Target, an HTH TetR-type domain-containing protein from Actinomycetes: MPKRVDHQERRTRIADALMRVAAQHGLEAVSLRHVATEAGVSAGMVQHYFRTKDEMMTFAMEAVKDRNETRITAAIEALGPAPEPRDLLRTFLVTLLPLGDESRADGRVALAFLAYRAVRPAASPGLRDETAQMVSFMASLLPGNDEAGAAGLLALMEGLGLYLLGGQYTDEQALAALDAQLSRLFGR

Starting design, a 67-residue minibinder: METKEELRKLVKRLERFLRMLVKLIKKGGGGGGDDDDRPTLSFLVILYFFVRRLLRKLRRELEEMEE

Predicted complex (target, then binder):
């Protein structure tokens, strides 16, 4: 019989199993039973750390946000200290697009989370605030602090992600669409 | 309970700091040679995402505390 690991190691194993289920089968497949099977523990053990599907889905999306922000930081560091605002904004958006294997897996989790929330819109003042913060950040990089342009650009990035994940767009098509919109917003 | 209230105050301060960073980013992009003492655009944006990540962790800790 394998020895049981301590509480923190067990929590990490269950969280990793949750992320594997979400990545492989979609966030909608995440359940206490499926996560328990993936982690090799009882459903009761999973429930000790995650009591509801909402908690599991929120955890998965927060992990995706953390990984995205790490990738964003690394990509911006690679630009050097004072890039043009257009180049910084482009780098930010390209880093969020599901163009590589890890970002595709994370993109699938993010897409499923957005769909899950869309059918429960009354639940989340936090999502509205996070979206407004992101729009304000993007607008701060656009000429004239263009809030409407930023909101449209965020929606475009999400839609490009959807079509990349579904296979309707190639990487080249998505990047061309993004670059065309950036040219319009920056006037060049 | 003391820790919970201290954590709430920290979250509020960081939220205000995040809004200040957006204002600084909007002003960023000056390229004049004698304004080298201003934070660079990349530094401001990296700090912005660092603070966002910290806020997410602190908010989760706050949610996990018992009432």
């Amino acid at each position: 019989m394998p020895k049981r690991v301590d509480h923190q190691e067990r929590r990490t194993r269950i969280a990793d199993a949750l992320m594997r289920v979400a990545a492989q089968h979609g966030l909608e497949a995440v359940s206490l039973r499926h996560v328990a099977t993936e982690a090799g523990v009882s459903a009761g053990m999973v429930q000790h750390y995650f009591r509801t599907k909402d908690e599991m889905m929120t955890f998965a999306m927060e992990a995706v946000k953390d990984r995205n922000e790490t990738r964003i930081t690394a990509a911006i560091e690679a630009l050097g200290p004072a890039p043009e605002p257009r180049d910084l904004l482009r780098t930010f958006l390209v880093t969020l697009l599901p163009l590589g294997d890890e970002s595709r897996a994370d993109g699938r989790v993010a897409l499923a989370f957005l769909a899950y929330r869309a059918v429960r819109p009354a639940a989340s003042p936090g999502l509205r605030d996070e979206t407004a913060q992101m729009v304000s950040f993007m607008a701060s990089l656009l000429p004239g602090n263009d809030e409407a342009g930023a909101a449209g650009l965020l929606a475009l990035m999400e839609g490009l992600g959807l079509y990349l994940l579904g296979g309707q767009y190639t990487d080249e098509q998505a990047l061309a669409a993004l670059d065309a919109q950036l040219s319009r917003l920056f006037g060049r | 309970m003391e820790t919970k209230e201290e954590l709430r105050k920290l979250v509020k301060r960081l939220e205000r700091f995040l809004r200040m960073l957006v204002k600084l980013i909007k002003k960023g992009g000056g390229g004049g040679g004698d304004d080298d003492d201003r934070p660079t655009l990349s530094f401001l944006v990296i700090l912005y995402f660092f603070v966002r990540r910290l806020l997410r962790k602190l908010r989760r800790e706050l949610e996990e505390m018992e009432e």

The site centres on a hydrophobic patch formed by target I72, I76, L88, F92, F137 and L141, flanked by a loop around P81 and an acidic stretch bearing E62, D66 and E69. The binder's second helix spans all three regions, while its first helix lies against target S136 to L141. All structures and effects on binding described here are computed, and none has been measured.

## Variant 1

Mutating E to N at position 15 and V to I at position 22 leaves predicted affinity about the same. On the first helix, binder N15 only grazes target Q133, while the larger I22 keeps the valine's contact with target S136 and adds F137. The starting design remains the current lead.

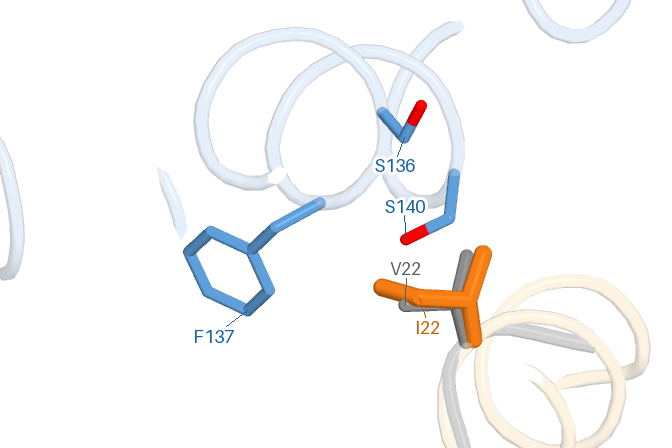
V to I at position 22, with the old side chain gray, the new one orange, and target S136, F137 and S140 blue. Only one of the repeated predictions is pictured each time, with dashes for its possible hydrogen bonds; a bond that most other predictions lack is treated as absent in the text.

## Variant 2

Together, V to P at position 22 and F to Y at position 49 are predicted to weaken binding greatly. The pose changes, and binder P22 loses target S136. Binder Y49 hydrogen-bonds to target E69 but leaves I72, F92 and F137. Proline may distort the first helix, and the tyrosine hydroxyl may suit the hydrophobic patch poorly.

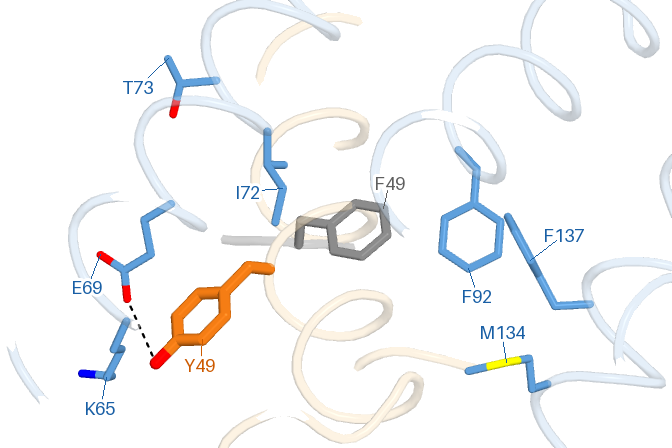
F to Y at position 49, with target E69, I72, F92 and F137.

## Variant 3

With L to F at position 41 and S to N at position 42, predicted affinity decreases sharply. In the current lead, binder L41 rests against target P85, L88 and L141, and binder S42 hydrogen-bonds to the target loop's backbone. The variant cannot be placed reliably, so its contacts offer no explanation.

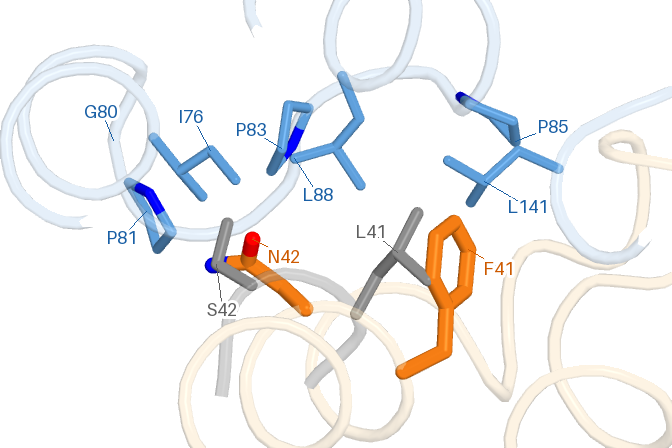
L to F at position 41 and S to N at position 42, with target G80, P81, P85 and L88.

## Variant 4

Changing R to W at position 52 and R to Y at position 56 has little effect on predicted affinity. The arginines' salt bridges to target D66 and E69 disappear. Binder W52 instead meets target E130 and M134, while binder Y56 stays against target E62 and K65. Aromatic packing and a new salt bridge from binder K57 to target D66 may compensate.

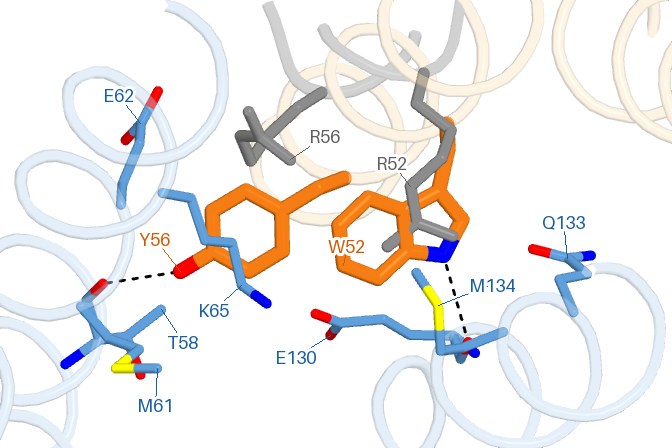
R to W at position 52 and R to Y at position 56, with target E62, K65, E130 and M134.

## Variant 5

Combining L to I at position 41, S to R at position 42 and R to I at position 56 greatly decreases predicted affinity. Binder I41 keeps only target L88, binder R42 bonds to the backbone of target E77 and G80, and binder I56 cannot form salt bridges. Reduced packing and uncompensated loss of charge pairing may both contribute.

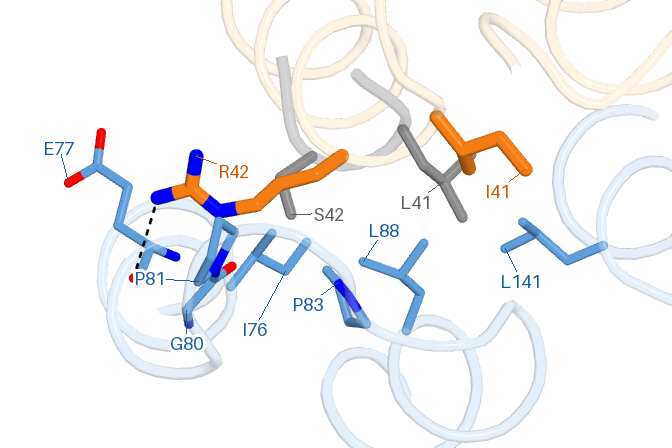
L to I at position 41 and S to R at position 42, with target E77, G80 and L88.

## Variant 6

The mutations T to I at position 40, F to H at position 49 and E to D at position 64 are predicted to weaken binding severely. In an altered pose, binder I40 leaves the target loop and binder D64 lacks the salt bridge to target R11. Binder H49 retains only target E69, suggesting that a polar ring holds the hydrophobic patch poorly.

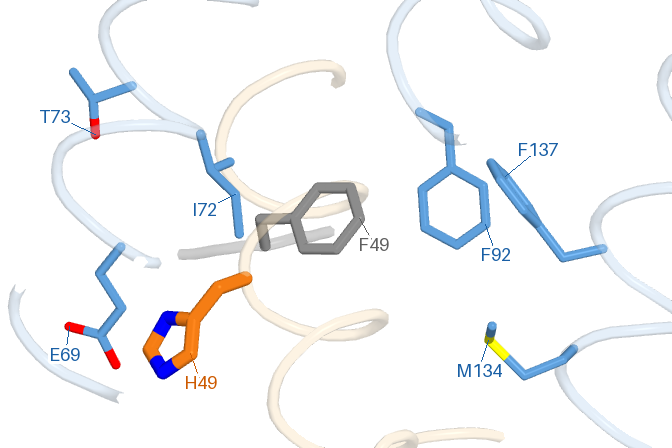
F to H at position 49, with target E69, I72, F92 and F137.

## Variant 7

After I to V at position 25 and V to I at position 45, predicted affinity is essentially unchanged. The smaller binder V25 loses target F137, while the larger binder I45 adds target L141. These conservative exchanges may simply redistribute packing. Binder T40 also releases target P81 without evident cost.

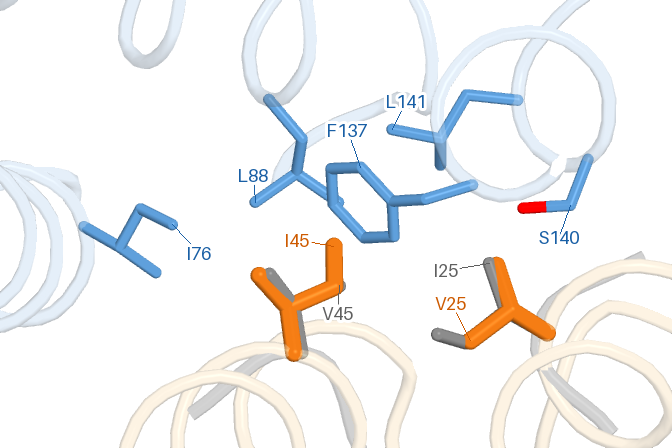
I to V at position 25 and V to I at position 45, with target I76, F137 and L141.

## Variant 8

Introducing L to M at position 41, F to L at position 49 and R to N at position 52 causes a large decrease in predicted affinity. These replace two of the binder's contacts with the hydrophobic patch and its R52 salt bridge to target E69. No dependable pose emerges, leaving the cause unresolved.

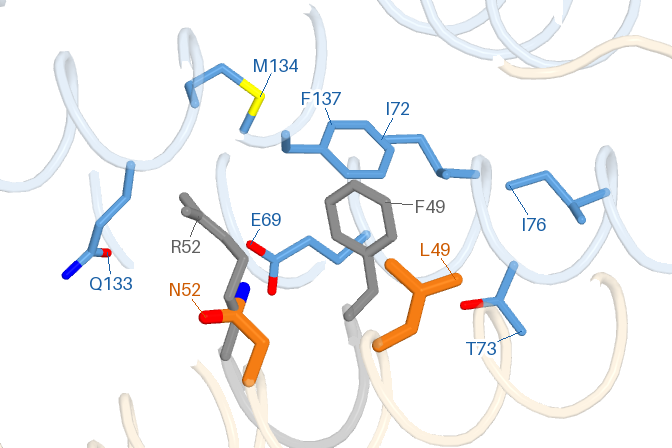
F to L at position 49 and R to N at position 52, overlaid on the earlier pose with target E69, I72 and F137.

## Variant 9

This variant carries L to M at position 18, V to T at position 45 and R to F at position 52, and is predicted to weaken binding. The binder shifts, and none of the new residues keeps a stable target contact. Binder V45 normally touches target I76, L88 and F137, where threonine's hydroxyl may be costly to bury.

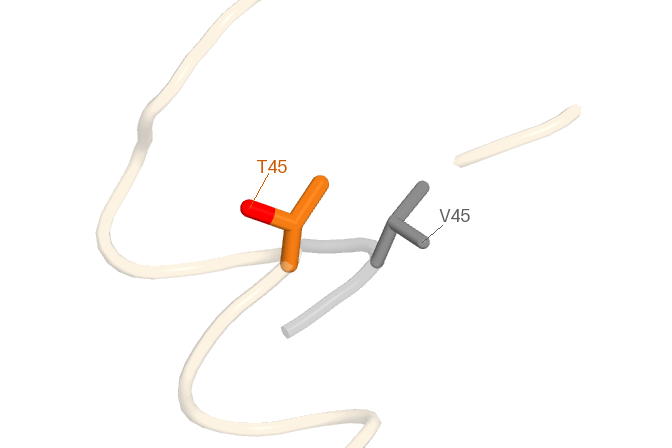
V to T at position 45, with the old binder overlaid on the new pose.

## Variant 10

With L to F at position 18, T to I at position 40 and R to F at position 52, predicted affinity decreases steeply. Binder F18 meets target Q133, and binder F52 exchanges the salt bridge to target E69 for packing around M134. Binder I40 loses the hydrogen bond to target P81. Binder I25 and V45 also lose hydrophobic contacts, so poorer central packing may outweigh the additions.

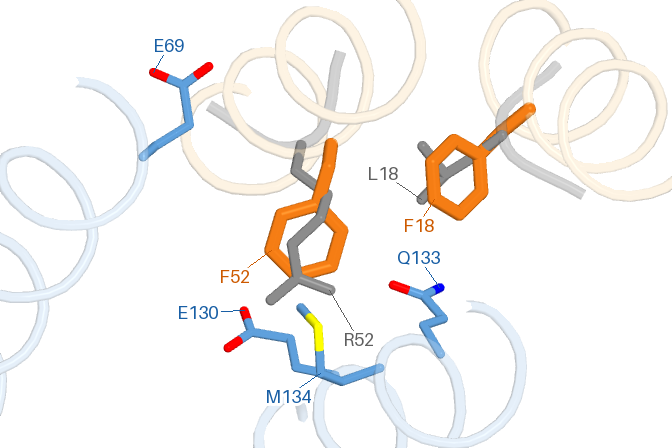
L to F at position 18 and R to F at position 52, with target E69, Q133 and M134.

## Variant 11

Together, V to I at position 22, S to R at position 42 and E to R at position 63 are predicted to strengthen binding. Binder I22 adds target F137, and binder R42 lies along the target loop, bonding to the backbone of E77 and G80. Position 63, previously without a stable contact, gains a salt bridge to target E62.

The first two mutations appear in variants 1 and 5 without a gain, which makes the charge reversal a plausible contributor, though it is not isolated. All three carry forward in the current lead.

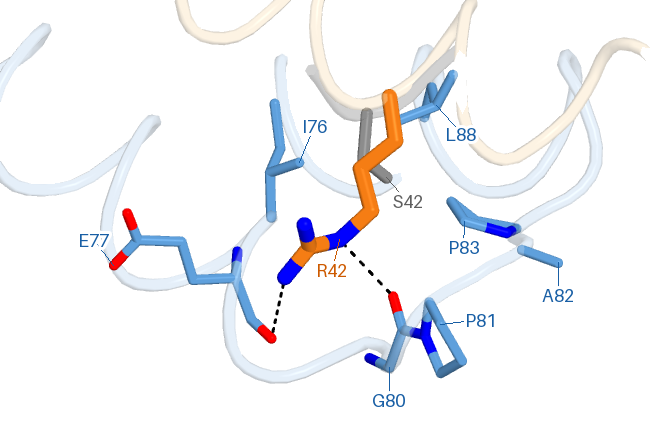
S to R at position 42, with target E77, G80, P81 and P83.

## Variant 12

Adding P to E at position 39 and E to R at position 67 increases predicted affinity. Binder E39 touches target P81 as well as A82, and binder D35 and R38 gain contacts with target A82, perhaps because removing proline lets the helix settle against the loop. Binder R67 bonds to the backbone of target Y49, although it replaces a salt bridge to target R51 with a like-charge approach. This variant becomes the current lead.

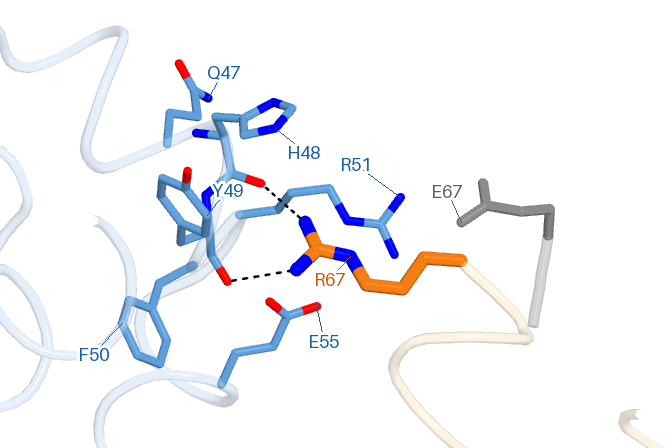
E to R at position 67, with target Y49 and R51.

## Variant 13

Mutating K to A at position 26, L to I at position 41 and R to K at position 53 leaves predicted affinity level. Binder A26 loses target N145, binder I41 only brushes target L88 and L141, and binder K53 hydrogen-bonds to target T70 instead of E69 and T73. These contacts appear adjustable, suggesting that I41 alone does not explain variant 5. The mutations are not retained.

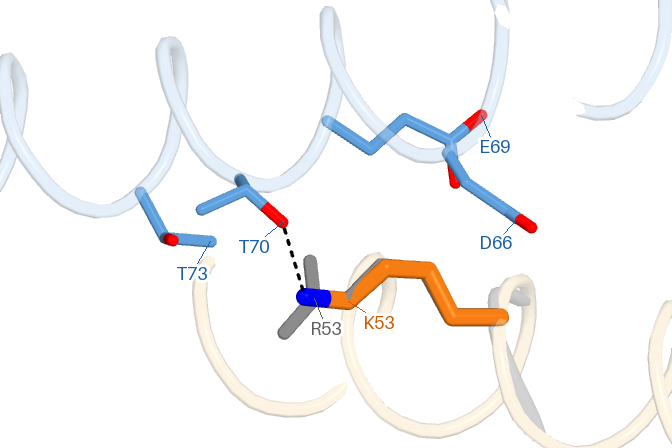
R to K at position 53, with target E69, T70 and T73.

## Variant 14

The combination of G to R at position 32, F to H at position 49 and R to T at position 53 is predicted to weaken binding greatly. There is no reliable pose to interpret. Replacing binder F49 is again a suspect, but removing binder R53, which bonds to target E69 and T73, or a flexible loop glycine could also matter.

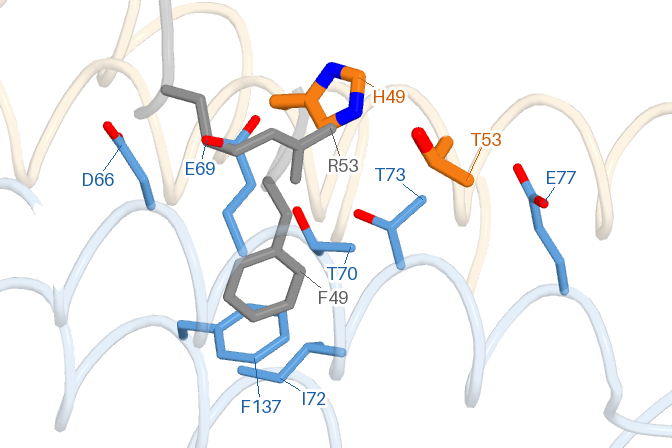
F to H at position 49 and R to T at position 53, with target E69, I72, T73 and F137.

## Variant 15

Changing G to K at position 29 and D to G at position 35 makes no clear difference to predicted affinity. From the binder's loop, K29 hydrogen-bonds to target N145 and the backbone of S140 and L142. Meanwhile, binder G35 and R38 engage the target loop around A82 less closely, possibly offsetting that gain. The current lead stands.

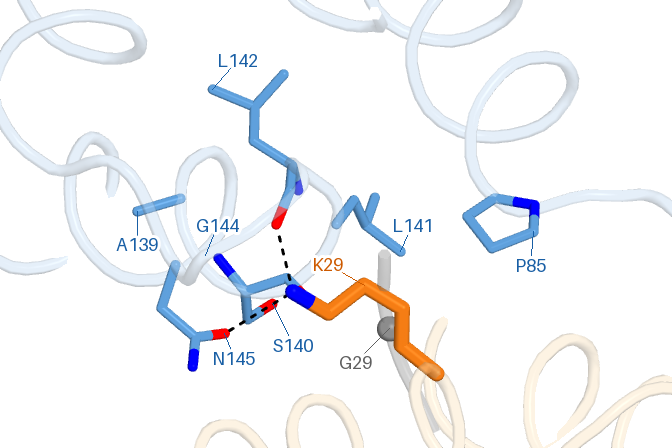
G to K at position 29, with target S140, L142 and N145.

## Variant 16

With G to D at position 30 and G to A at position 31, predicted affinity holds steady. The binder's loop gives up a backbone hydrogen bond to target L141 and a glancing contact with P85, which suggests that these contribute little. Neither mutation carries forward.

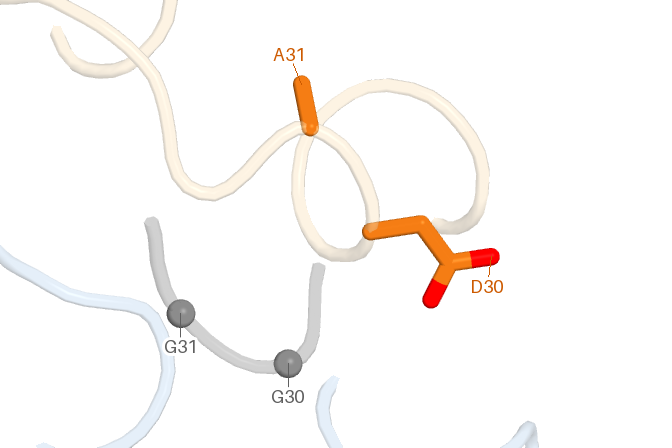
G to D at position 30 and G to A at position 31, with the old binder overlaid on the new pose.

## Variant 17

Mutating R to L at position 42, R to M at position 52 and R to N at position 56 sharply decreases predicted affinity. Binder L42 still touches the target loop, but its side chain cannot hydrogen-bond. Binder M52 and N56 forfeit salt bridges to target D66, E69 and E130, leaving a hydrogen bond to E69. Unlike in variant 4, no aromatic side chains replace the arginines, which may explain the difference.

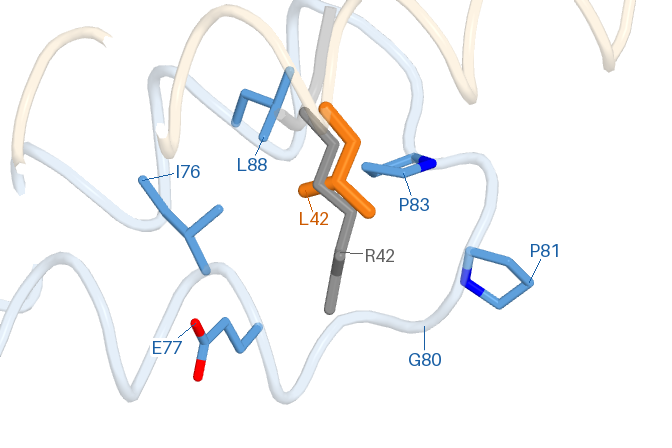
R to L at position 42, with target I76, E77, G80 and P81.

## Resulting design and target preferences

The best design overall is variant 12, which includes the mutations of variant 11: METKEELRKLVKRLERFLRMLIKLIKKGGGGGGDDDDRETLRFLVILYFFVRRLLRKLRRELREMER

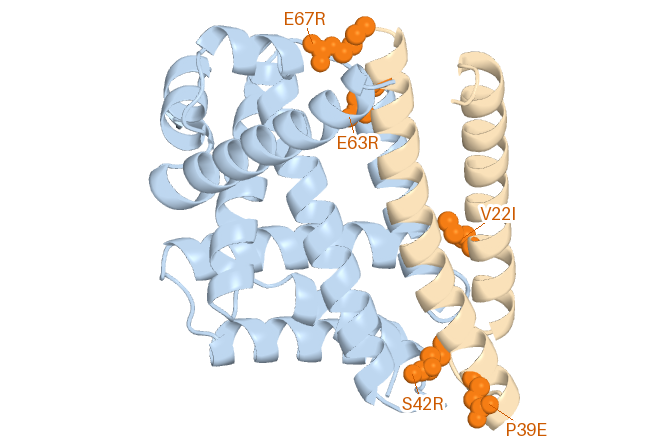
The final complex, with the target pale blue, the binder pale orange and side chains that differ from the start as orange spheres.

The predictions favor a nonpolar centre, with binder F49 against target I72, F92 and F137, supported by aliphatic side chains at binder positions 22, 25, 41, 45 and 46. Every variant replacing F49 is predicted to bind far more weakly, although each also carries other mutations. Exchanges among valine, isoleucine and leucine are often tolerated.

At the target loop, the favored arrangement has binder R38 and R42 hydrogen-bonding to the backbone, with binder E39 packed alongside. Along the acidic stretch, it places arginines at binder positions 52, 53, 56, 60 and 63. Lysine is tolerated at 53, as is the pair W52 and Y56, so not every salt bridge appears essential. At the binder's end, E64 pairs with target R11, and binder R67 reaches the backbone of target Y49.

The predictions argue against polar residues at binder positions 45 and 49, proline at 22, and removing several arginines without replacement packing. Binder I40 and F52 also occur only in variants with lower predicted affinity, and altering the binder's glycine loop brings no predicted gain. Because all mutations are tested in combination, these preferences for single positions remain inferences.